# Fitting an antibody to an Arm DNA-binding domain

A helix-borne phenylalanine, with oily neighbors in a site otherwise rich in lysine and arginine, is the landmark of our target, an Arm DNA-binding domain-containing protein from Flavobacteriaceae. The binder is an antibody Fv.

Target: MQTNSTFSVLFFTRKPRGKSKNHSVYARVTINGKCSEISLKRSVSLNNWDSHKGRALGNNEKARVLNLYLDRVYNKFLDCHKQLIEEGISL

Starting design: VH: QVQLVQSGAEVKKPGASVKVSCKASGYLLFILQLNWVRQAPGQGLEWMGWIDLDGDDTNYAQKVQGRVTMTADTSTSTAYMDLRSLRSDDTAVYYCARFTDIVNFPFFFGRDVWGQGTTVTVSS VL: DIVMTQTPLSLSVTPGQPASISCKSSQSLVDDDGRTYLYWYLQKPGQPPQLLIYEASNRASGVPDRFSGSGSGTDFTLKISRVEAEDVGIYYCMQGYDDSPTFGQGTKVEIK

Predicted complex (target, then binder):
């Protein structure tokens, strides 16, 4: 059982690969100082991204859909981290 | 630990369909995207497509576009690949796999997970 | 699709001797952050493929240090410093640069 486990998720963007103009959305999961990054296979223009909040900007449908997806991804990571702790798996 | 366990071998006639299952045991967290790869006898590896395990998105190789459907059931941690209108050149071993081409969670860093393979034989 | 071309397609090696396999991509596999999306796999007879090298030069967990990967851009090389009997199989390069991964044709490595 870990008593001082830290857990965070940051959503961020990277420059596109290939010919796309839109930036790719990634998740960075940090557990006890160790980082892993996963592409979420979603894109957003840099002007429509709030890097402080790690969320899409705007009140349009595109932003709402992306932000709902990011919320689901966050909850999946949180649930998986909880399960690993409950099963005593050291990260 | 994480394993991908696939359904058993299938023998089918041309024109039929096959549905291969792939069950993940262990933590689903690290499998955000599941790939399907096939290998015909004596041939190389051929990527068929991937599915986002939430089922929100799929991407199919052009060669099988229109004949393949990839789905997932998160309640059973099982993914499925359904290939329709089978032809003799669909005879292959079909693998499900999680590639390491995306940065992994810490305890699986630098590793792939592959199923054991499912042999599908299409013969008249 | 990004085309991956391997040479040679077949290689017969005396045990204990080095082996080298080339993989060329039809476009650069390096992103703006300098990451290289080139992977090497070994498929032993009757087994699923197993990862040897990720991101061009990093050995996967449990892979012996006689395996090394190098290269950048479009030209990549897998080297085995001393081929052993357990290294027999078919070696594949794969790109993970775009949404549609592709494999090279494979290189069959045999012991003579």
């Amino acid at each position: 059982m870990q008593t001082n486990s830290t857990f965070s998720v940051l959503f961020f963007t990277r420059k596109p690969r290939g010919k796309s103009k839109n930036h790719s959305v990634y998740a960075r999961v940090t557990i006890n100082g160790k980082c892993s990054e996963i592409s979420l296979k979603r894109s957003v223009s840099l002007n429509n991204w709030d890097s402080h909040k790690g969320r899409a900007l705007g009140n349009n449908e595109k932003a709402r859909v992306l932000n709902l997806y990011l919320d689901r991804v966050y909850n999946k990571f949180l649930d998986c981290h909880k399960q690993l702790i409950e099963e005593g798996i050291s990260l | 630990q994480v394993q991908l366990v696939q359904s058993g071998a299938e023998v089918k006639k041309p024109g039929a369909s096959v549905k291969v299952s792939c069950k993940a045991s262990g933590y689903l967290l690290f499998i955000l995207q599941l790939n399907w790869v096939r290998q015909a006898p004596g041939q190389g590896l051929e990527w068929m497509g991937w599915i986002d395990l939430d089922g929100d998105d799929t991407n199919y190789a052009q060669k099988v576009q229109g004949r393949v459907t990839m789905t997932a059931d998160t309640s059973t941690s099982t993914a499925y690949m359904d290939l329709r209108s089978l032809r003799s050149d669909d005879t292959a071993v079909y693998y499900c796999a999680r590639f390491t081409d995306i940065v992994n969670f810490p305890f699986f860093f630098g590793r792939d997970v592959w199923g054991q393979g499912t042999t599908v034989t299409v013969s008249s | 699709d990004i085309v991956m071309t391997q040479t040679p397609l077949s290689l017969s090696v005396t045990p204990g001797q080095p082996a080298s396999i080339s993989c060329k991509s039809s476009q650069s596999l390096v992103d703006d952050d300098g990451r290289t999306y080139l992977y090497w796999y070994l498929q032993k007879p009757g087994q699923p493929p197993q990862l040897l090298i990720y991101e061009a030069s990093n050995r996967a967990s449990g892979v012996p240090d006689r395996f090394s990967g190098s290269g950048s851009g479009t030209d990549f090389t897998l080297k085995i410093s001393r081929v052993e009997a357990e290294d027999v199989g078919i070696y594949y390069c794969m790109q993970g640069y775009d949404d549609s991964p592709t494999f090279g044709q494979g290189t069959k490595v045999e012991i003579k």

All structures here are models, and every effect on binding is an estimate that no experiment has checked. Numbering runs sequentially along each chain, without an antibody scheme. Binder residues are marked heavy or light; the rest are the target's. Each variant is made from, and compared with, the best design so far, called the template.

## Heavy aspartate 52 to glutamate, valine 103 to tyrosine and phenylalanine 105 to isoleucine

Heavy Asp52 in CDR-H2 forms a salt bridge with Arg42. In CDR-H3, heavy Val103 touches Glu37, and heavy Phe105 lies against Val29, Ile38 and Phe77. What happens when all three are reshaped?

Result: Predicted affinity decreases, and the template stays. The variant cannot be placed reliably. Losing the ring may weaken hydrophobic packing, but no substitution can be singled out.

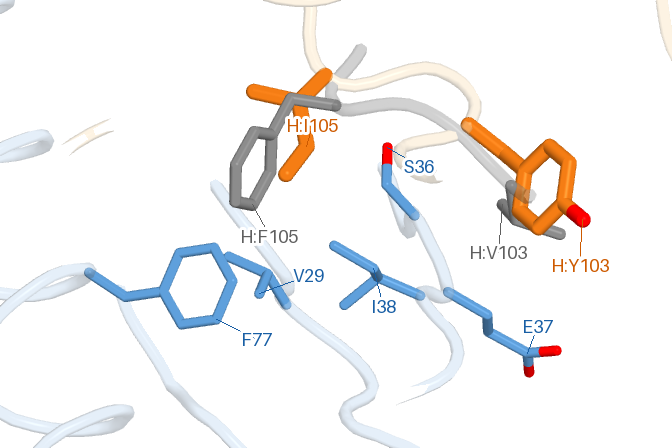
Heavy phenylalanine 105 to isoleucine and valine 103 to tyrosine near Val29, Glu37, Ile38 and Phe77, with old side chains gray, new ones orange and target residues blue. In every panel, a dashed line is a polar contact in that particular model; some don't hold up in repeat predictions, and the text doesn't count them.

## Light tyrosine 97 to glutamine

Light Tyr97 in CDR-L3 rests against Arg17, in a target loop, and shares a backbone hydrogen bond with it. How does glutamine compare?

Result: The substitution is predicted to impair binding and is dropped. No dependable pose emerges, but a flat ring probably supports arginine better than a flexible amide does.

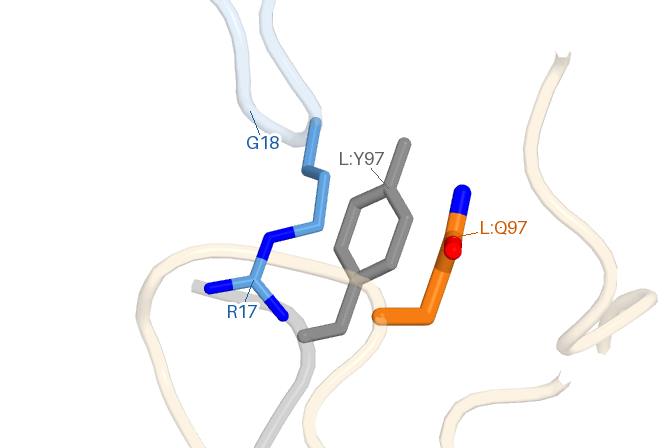
Light tyrosine 97 to glutamine, beside Arg17 and Gly18.

## Light aspartate 32 to glutamine

Light Asp32 in CDR-L1 touches Lys15. What does a longer, neutral side chain do here?

Result: Predicted affinity is essentially unchanged, so the template stands. Glutamine still touches Lys15, while heavy Tyr27 loses Glu87. The charge seems dispensable in this setting.

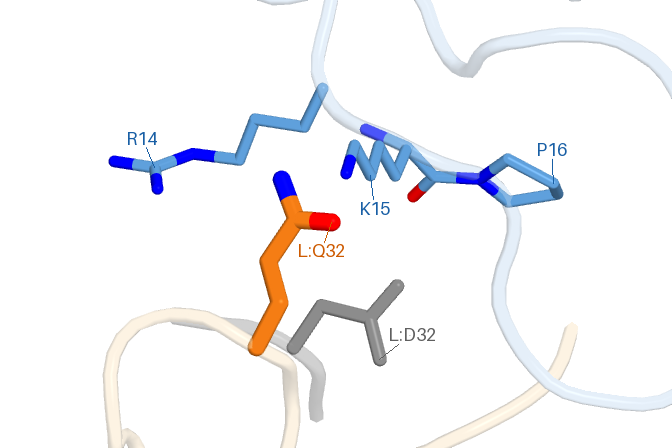
Light aspartate 32 to glutamine, with Arg14, Lys15 and Pro16.

## Heavy valine 103 to isoleucine, light aspartate 32 to serine and light arginine 35 to tyrosine

Heavy Val103 touches Glu37, and light Asp32 touches Lys15. Light Arg35 in CDR-L1 pairs with Glu37 but sits near the like charge of Arg14. Where does the balance fall when all are replaced?

Result: The combination is predicted to destabilize the complex and is discarded. Its pose is uncertain. Losing the salt bridge may outweigh the relief from repulsion, though the other substitutions could contribute.

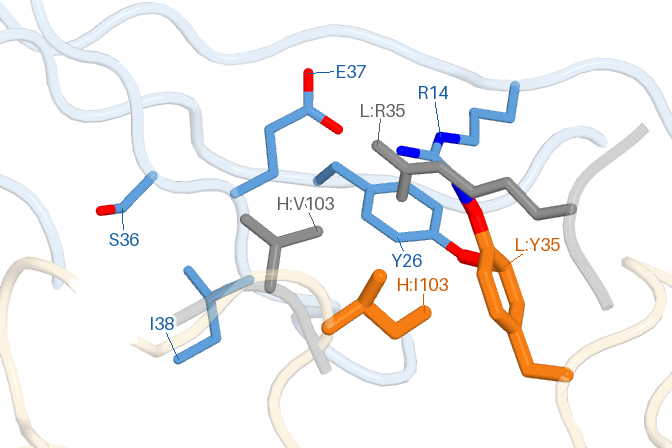
Heavy valine 103 to isoleucine and light arginine 35 to tyrosine, near Arg14, Ser36 and Glu37.

## Heavy aspartate 54 to glutamine

Heavy Asp54 in CDR-H2 forms a salt bridge with helical Lys76. How much does its charge matter?

Result: Predicted binding holds about level, and aspartate stays. Glutamine contacts Tyr69 and Lys76 and makes a backbone hydrogen bond with Arg72, perhaps offsetting the lost bridge.

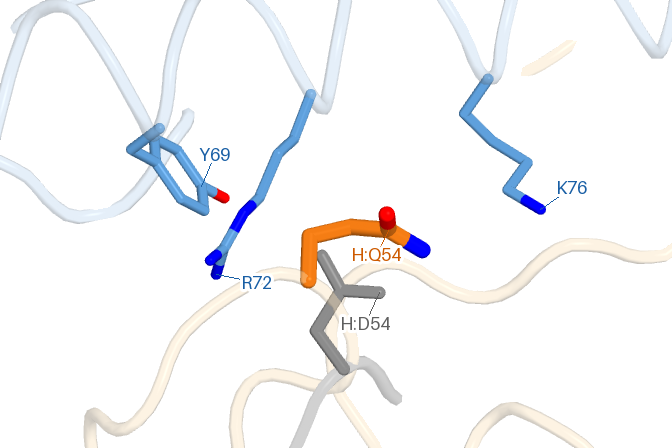
Heavy aspartate 54 to glutamine, with Tyr69, Arg72 and Lys76.

## Heavy glycine 55 to aspartate

Next door, heavy Gly55 has no lasting contact with the target. What follows from giving it an acidic side chain?

Result: Predicted affinity increases, and this variant becomes the template. Heavy Asp55 forms a salt bridge with Arg42 and leans on Tyr69, while light Asp31 gains a bridge to Arg14. Engaging an idle position plausibly helps, although heavy Phe105 loses Phe77.

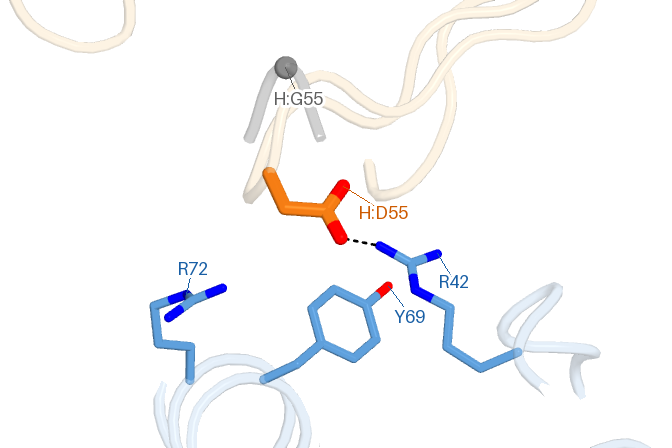
Heavy glycine 55 to aspartate near Arg42, Tyr69 and Arg72, with the old binder overlaid on the new pose.

## Light aspartate 31 to glycine

Light Asp31 in CDR-L1 now pairs with Arg14 on a target strand. What if its side chain is removed?

Result: This is predicted to impair binding severely, so aspartate remains. No reliable pose is found. Glycine cannot form the salt bridge and may also loosen the loop.

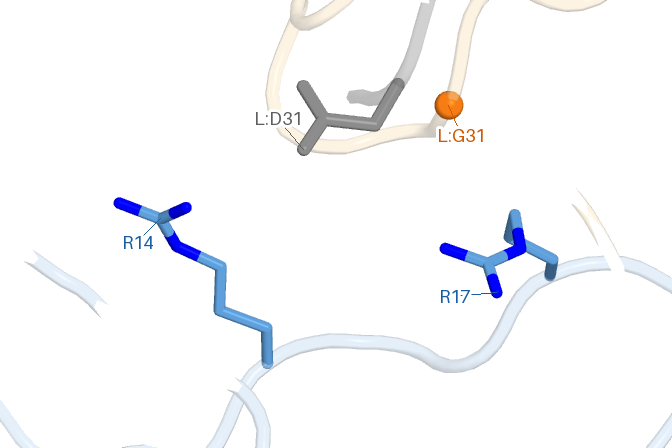
Light aspartate 31 to glycine, with Arg14 and Arg17.

## Heavy leucine 28 to phenylalanine

Heavy Leu28 in CDR-H1 only grazes Cys80. Does a larger hydrophobe make a difference?

Result: Predicted affinity hardly moves, and leucine is kept. The ring finds no steady partner, which likely explains the indifference.

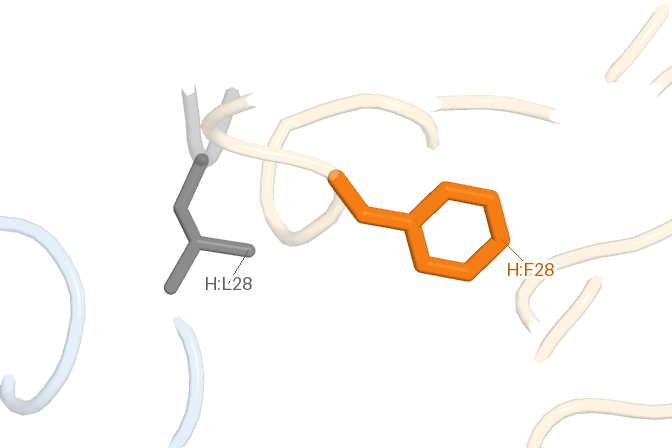
Heavy leucine 28 to phenylalanine, with the old binder overlaid on the new pose and no target residue near enough to draw.

## Heavy isoleucine 102 to phenylalanine

Heavy Ile102 in CDR-H3 lies along strand residues Ser36, Glu37 and Ile38. How does an aromatic ring fare here?

Result: It is predicted to stabilize the complex and joins the template. The ring only brushes Ser36 and Glu37, so its own contacts do not explain the gain. The interface may resettle: heavy Phe30 reaches Phe77 and heavy Ile31 gains a backbone hydrogen bond with Lys76, while heavy Phe105 loses some packing.

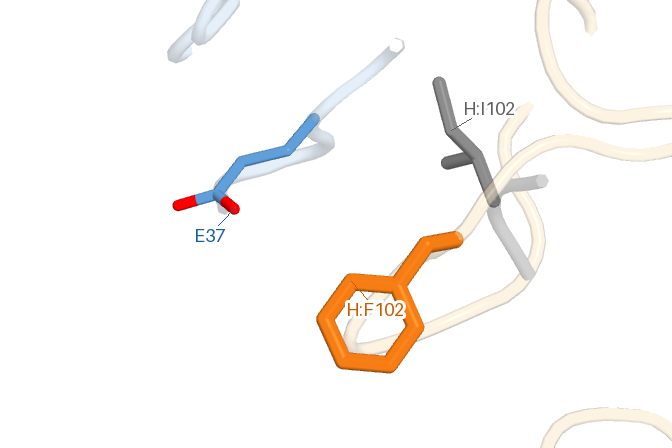
Heavy isoleucine 102 to phenylalanine beside Glu37, with the old binder overlaid on the new pose.

## Heavy glutamine 33 to phenylalanine, aspartate 55 to asparagine and aspartate 57 to alanine

Heavy Gln33 in CDR-H1 touches Lys41. Heavy Asp55 engages Arg42 and Tyr69, and heavy Asp57 skims Arg42. What comes of adding a ring and removing two charges?

Result: Predicted affinity increases greatly, and all three substitutions carry forward. Heavy Phe33 covers Leu40 and Lys41, heavy Asn55 just reaches Arg42, and heavy Ala57 has no steady contact. Elsewhere, heavy Leu28 gains Leu84 and Ile89. Added hydrophobic burial may more than repay the lost salt bridge, but the credit cannot be divided.

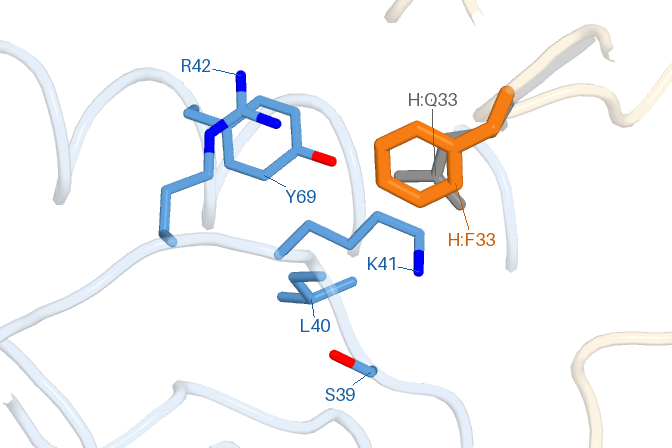
Heavy glutamine 33 to phenylalanine, near Leu40, Lys41 and Arg42.

## Heavy leucine 28 to arginine

Heavy Leu28 now sits among Cys80, Gln83, Leu84 and Ile89, with a backbone hydrogen bond to Gln83. What does a long, charged side chain do there?

Result: Arginine is predicted to impair binding and is not kept. Of those partners, only Leu84 remains, suggesting that this largely nonpolar patch accommodates charge poorly.

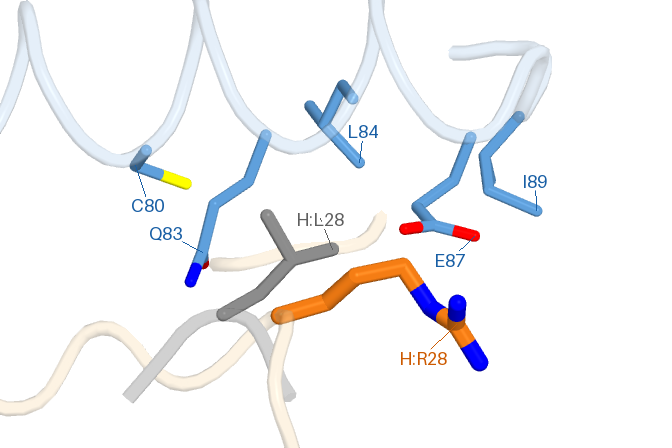
Heavy leucine 28 to arginine, with Cys80, Gln83, Leu84 and Ile89.

## Heavy phenylalanine 109 to methionine, light tyrosine 37 to methionine and light tyrosine 97 to phenylalanine

Heavy Phe109 in CDR-H3 contacts Ile31, Phe77, Cys80 and Leu84. Light Tyr37 and light Tyr97 both touch and hydrogen-bond to Arg17. What happens when two rings become methionines and the third loses its hydroxyl?

Result: Predicted affinity decreases sharply, leaving the template in place. Heavy Met109 keeps only Phe77 and light Met37 lets go of Arg17, whereas light Phe97 preserves its contacts. The methionines are the likelier causes, though neither is tested alone.

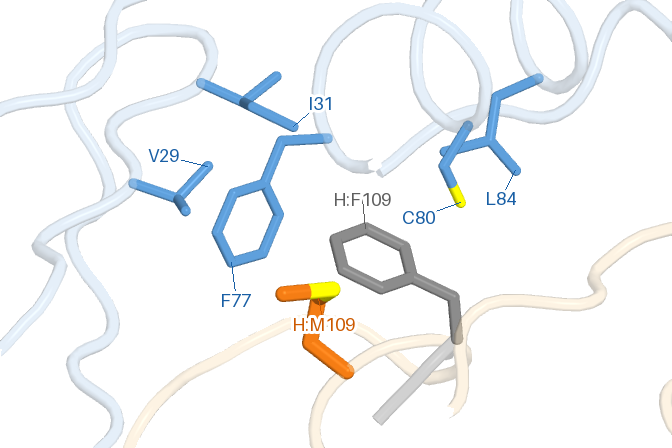
Heavy phenylalanine 109 to methionine, with Ile31, Phe77, Cys80 and Leu84.

## Heavy leucine 32 to tryptophan, valine 103 to serine and phenylalanine 107 to tyrosine

Heavy Leu32 in CDR-H1 touches Lys76. Heavy Val103 makes backbone hydrogen bonds with Ser36 and Glu37, and heavy Phe107 meets Val29, Ile31, Lys34, Ser36 and Leu91. How are more bulk and two hydroxyls received?

Result: The variant is predicted to destabilize the complex greatly and is set aside. Heavy Trp32 adds Val73 and Phe77, but heavy Ser103 loses the strand hydrogen bonds and heavy Tyr107 retains only Leu91. Added polarity may unseat CDR-H3, or the tryptophan may shift the fit.

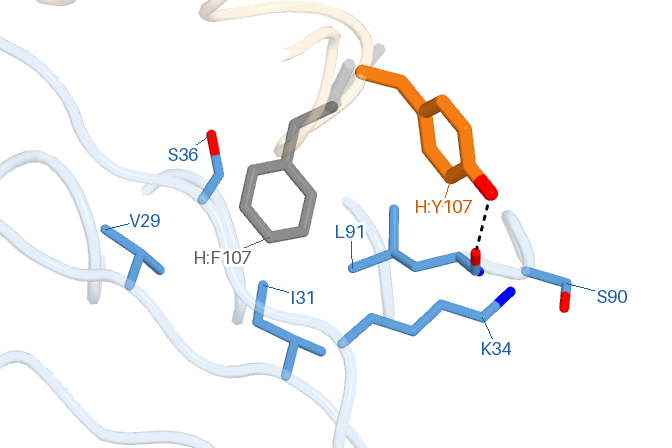
Heavy phenylalanine 107 to tyrosine, near Val29, Ile31 and Leu91.

## Heavy phenylalanine 109 to tryptophan

Heavy Phe109 still lies against Ile31, Phe77, Cys80 and Leu84. What about a bigger ring?

Result: Predicted affinity decreases, so phenylalanine stays. Tryptophan touches the same residues, leaving no clear explanation in the contacts; crowding is one possibility.

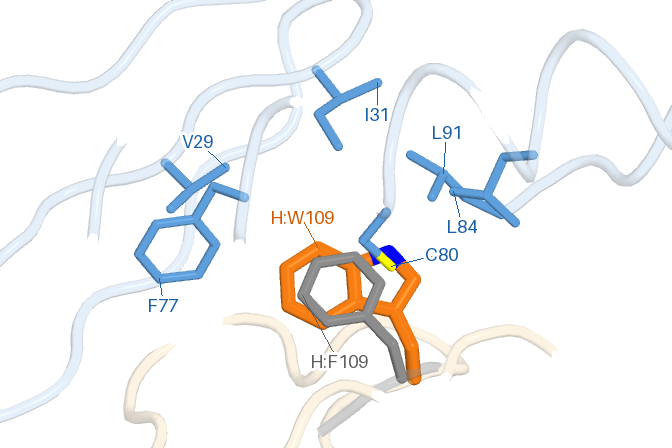
Heavy phenylalanine 109 to tryptophan, among Ile31, Phe77, Cys80 and Leu84.

## Light aspartate 32 to asparagine

Light Asp32 now makes only glancing contact with Lys15. Does an amide of similar size change anything?

Result: It is predicted to impair binding and is rejected. Asparagine rests on Lys15 and hydrogen-bonds to the Pro16 backbone, but heavy Val103 loses its bond to Ser36, and heavy Phe105 loses Lys34 and Leu91. Since glutamine is tolerated on an earlier template, these losses may matter more than charge.

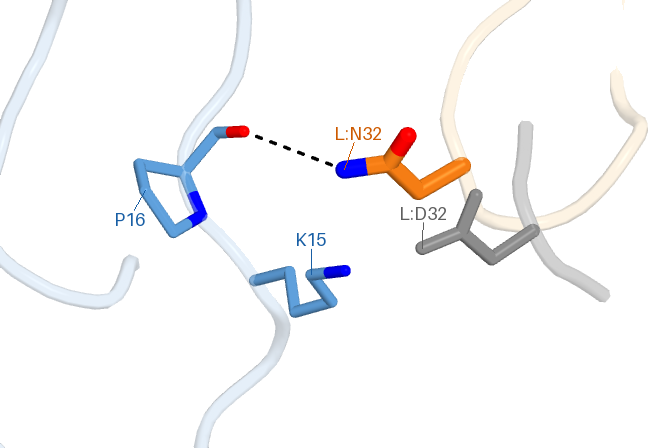
Light aspartate 32 to asparagine, beside Lys15 and Pro16.

## Heavy aspartate 54 to asparagine, light aspartate 32 to tryptophan and light arginine 35 to tyrosine

Heavy Asp54 now bridges Arg42 and Arg72 and touches Tyr69. Light Asp32 grazes Lys15, and light Arg35 pairs with Glu37. What if all three become neutral?

Result: Predicted affinity decreases steeply, and the template is retained. Heavy Asn54 touches Tyr69 and hydrogen-bonds to Lys76, light Trp32 rests on Lys15, and light Tyr35 finds no stable partner. The lost salt bridges probably contribute, as may the departure of heavy Leu28 from Cys80 and Gln83.

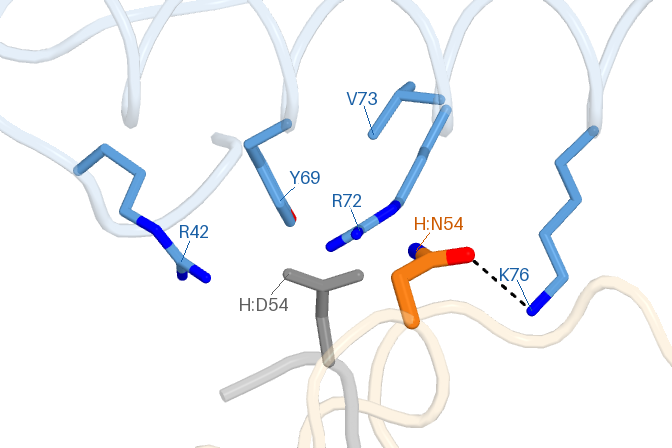
Heavy aspartate 54 to asparagine, with Arg42, Tyr69, Arg72 and Lys76.

## What does this target want from a binder?

The best design carries heavy glutamine 33 to phenylalanine, glycine 55 to asparagine (by way of aspartate), aspartate 57 to alanine and isoleucine 102 to phenylalanine. Together they are predicted to improve binding greatly over the start, with a confidently modelled interface.

Final design: VH: QVQLVQSGAEVKKPGASVKVSCKASGYLLFILFLNWVRQAPGQGLEWMGWIDLDNDATNYAQKVQGRVTMTADTSTSTAYMDLRSLRSDDTAVYYCARFTDFVNFPFFFGRDVWGQGTTVTVSS VL: DIVMTQTPLSLSVTPGQPASISCKSSQSLVDDDGRTYLYWYLQKPGQPPQLLIYEASNRASGVPDRFSGSGSGTDFTLKISRVEAEDVGIYYCMQGYDDSPTFGQGTKVEIK

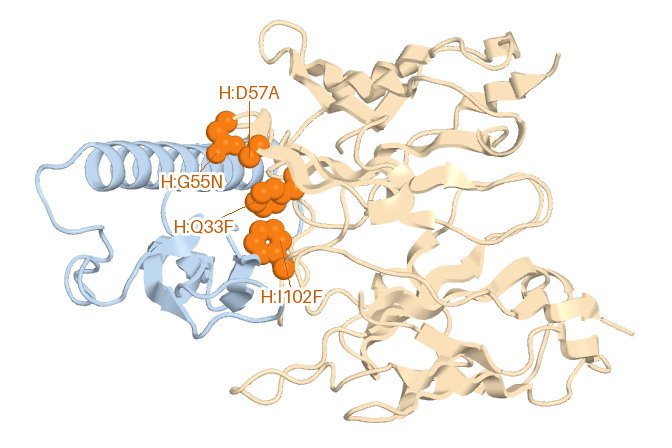
The final complex, with the target pale blue, the binder pale orange and side chains that differ from the start as orange spheres.

The predictions favor a hydrophobic center. Phenylalanines at heavy 30, 102, 105, 107 and 109 cover the surface around Ile31, Ile38, Phe77 and Leu91. Heavy Leu28 meets Leu84 and Ile89, heavy Phe33 covers Leu40 and Lys41, and heavy Val103 pairs its backbone with the strand at Glu37.

Around that center, they favor complementary charges: heavy Asp52 and Asp54 at Arg42, light Asp31 and Asp33 at Arg14, light Asp99 at Lys41, and light Arg35 at Glu37. Arg17 is best served by rings at light 37 and 97.

They disfavor arginine at heavy 28, tryptophan at heavy 109, glycine at light 31, asparagine at light 32 and glutamine at light 97. Less certainly, because the evidence comes from combined substitutions, they also argue against making CDR-H3 more polar or removing several salt bridges at once.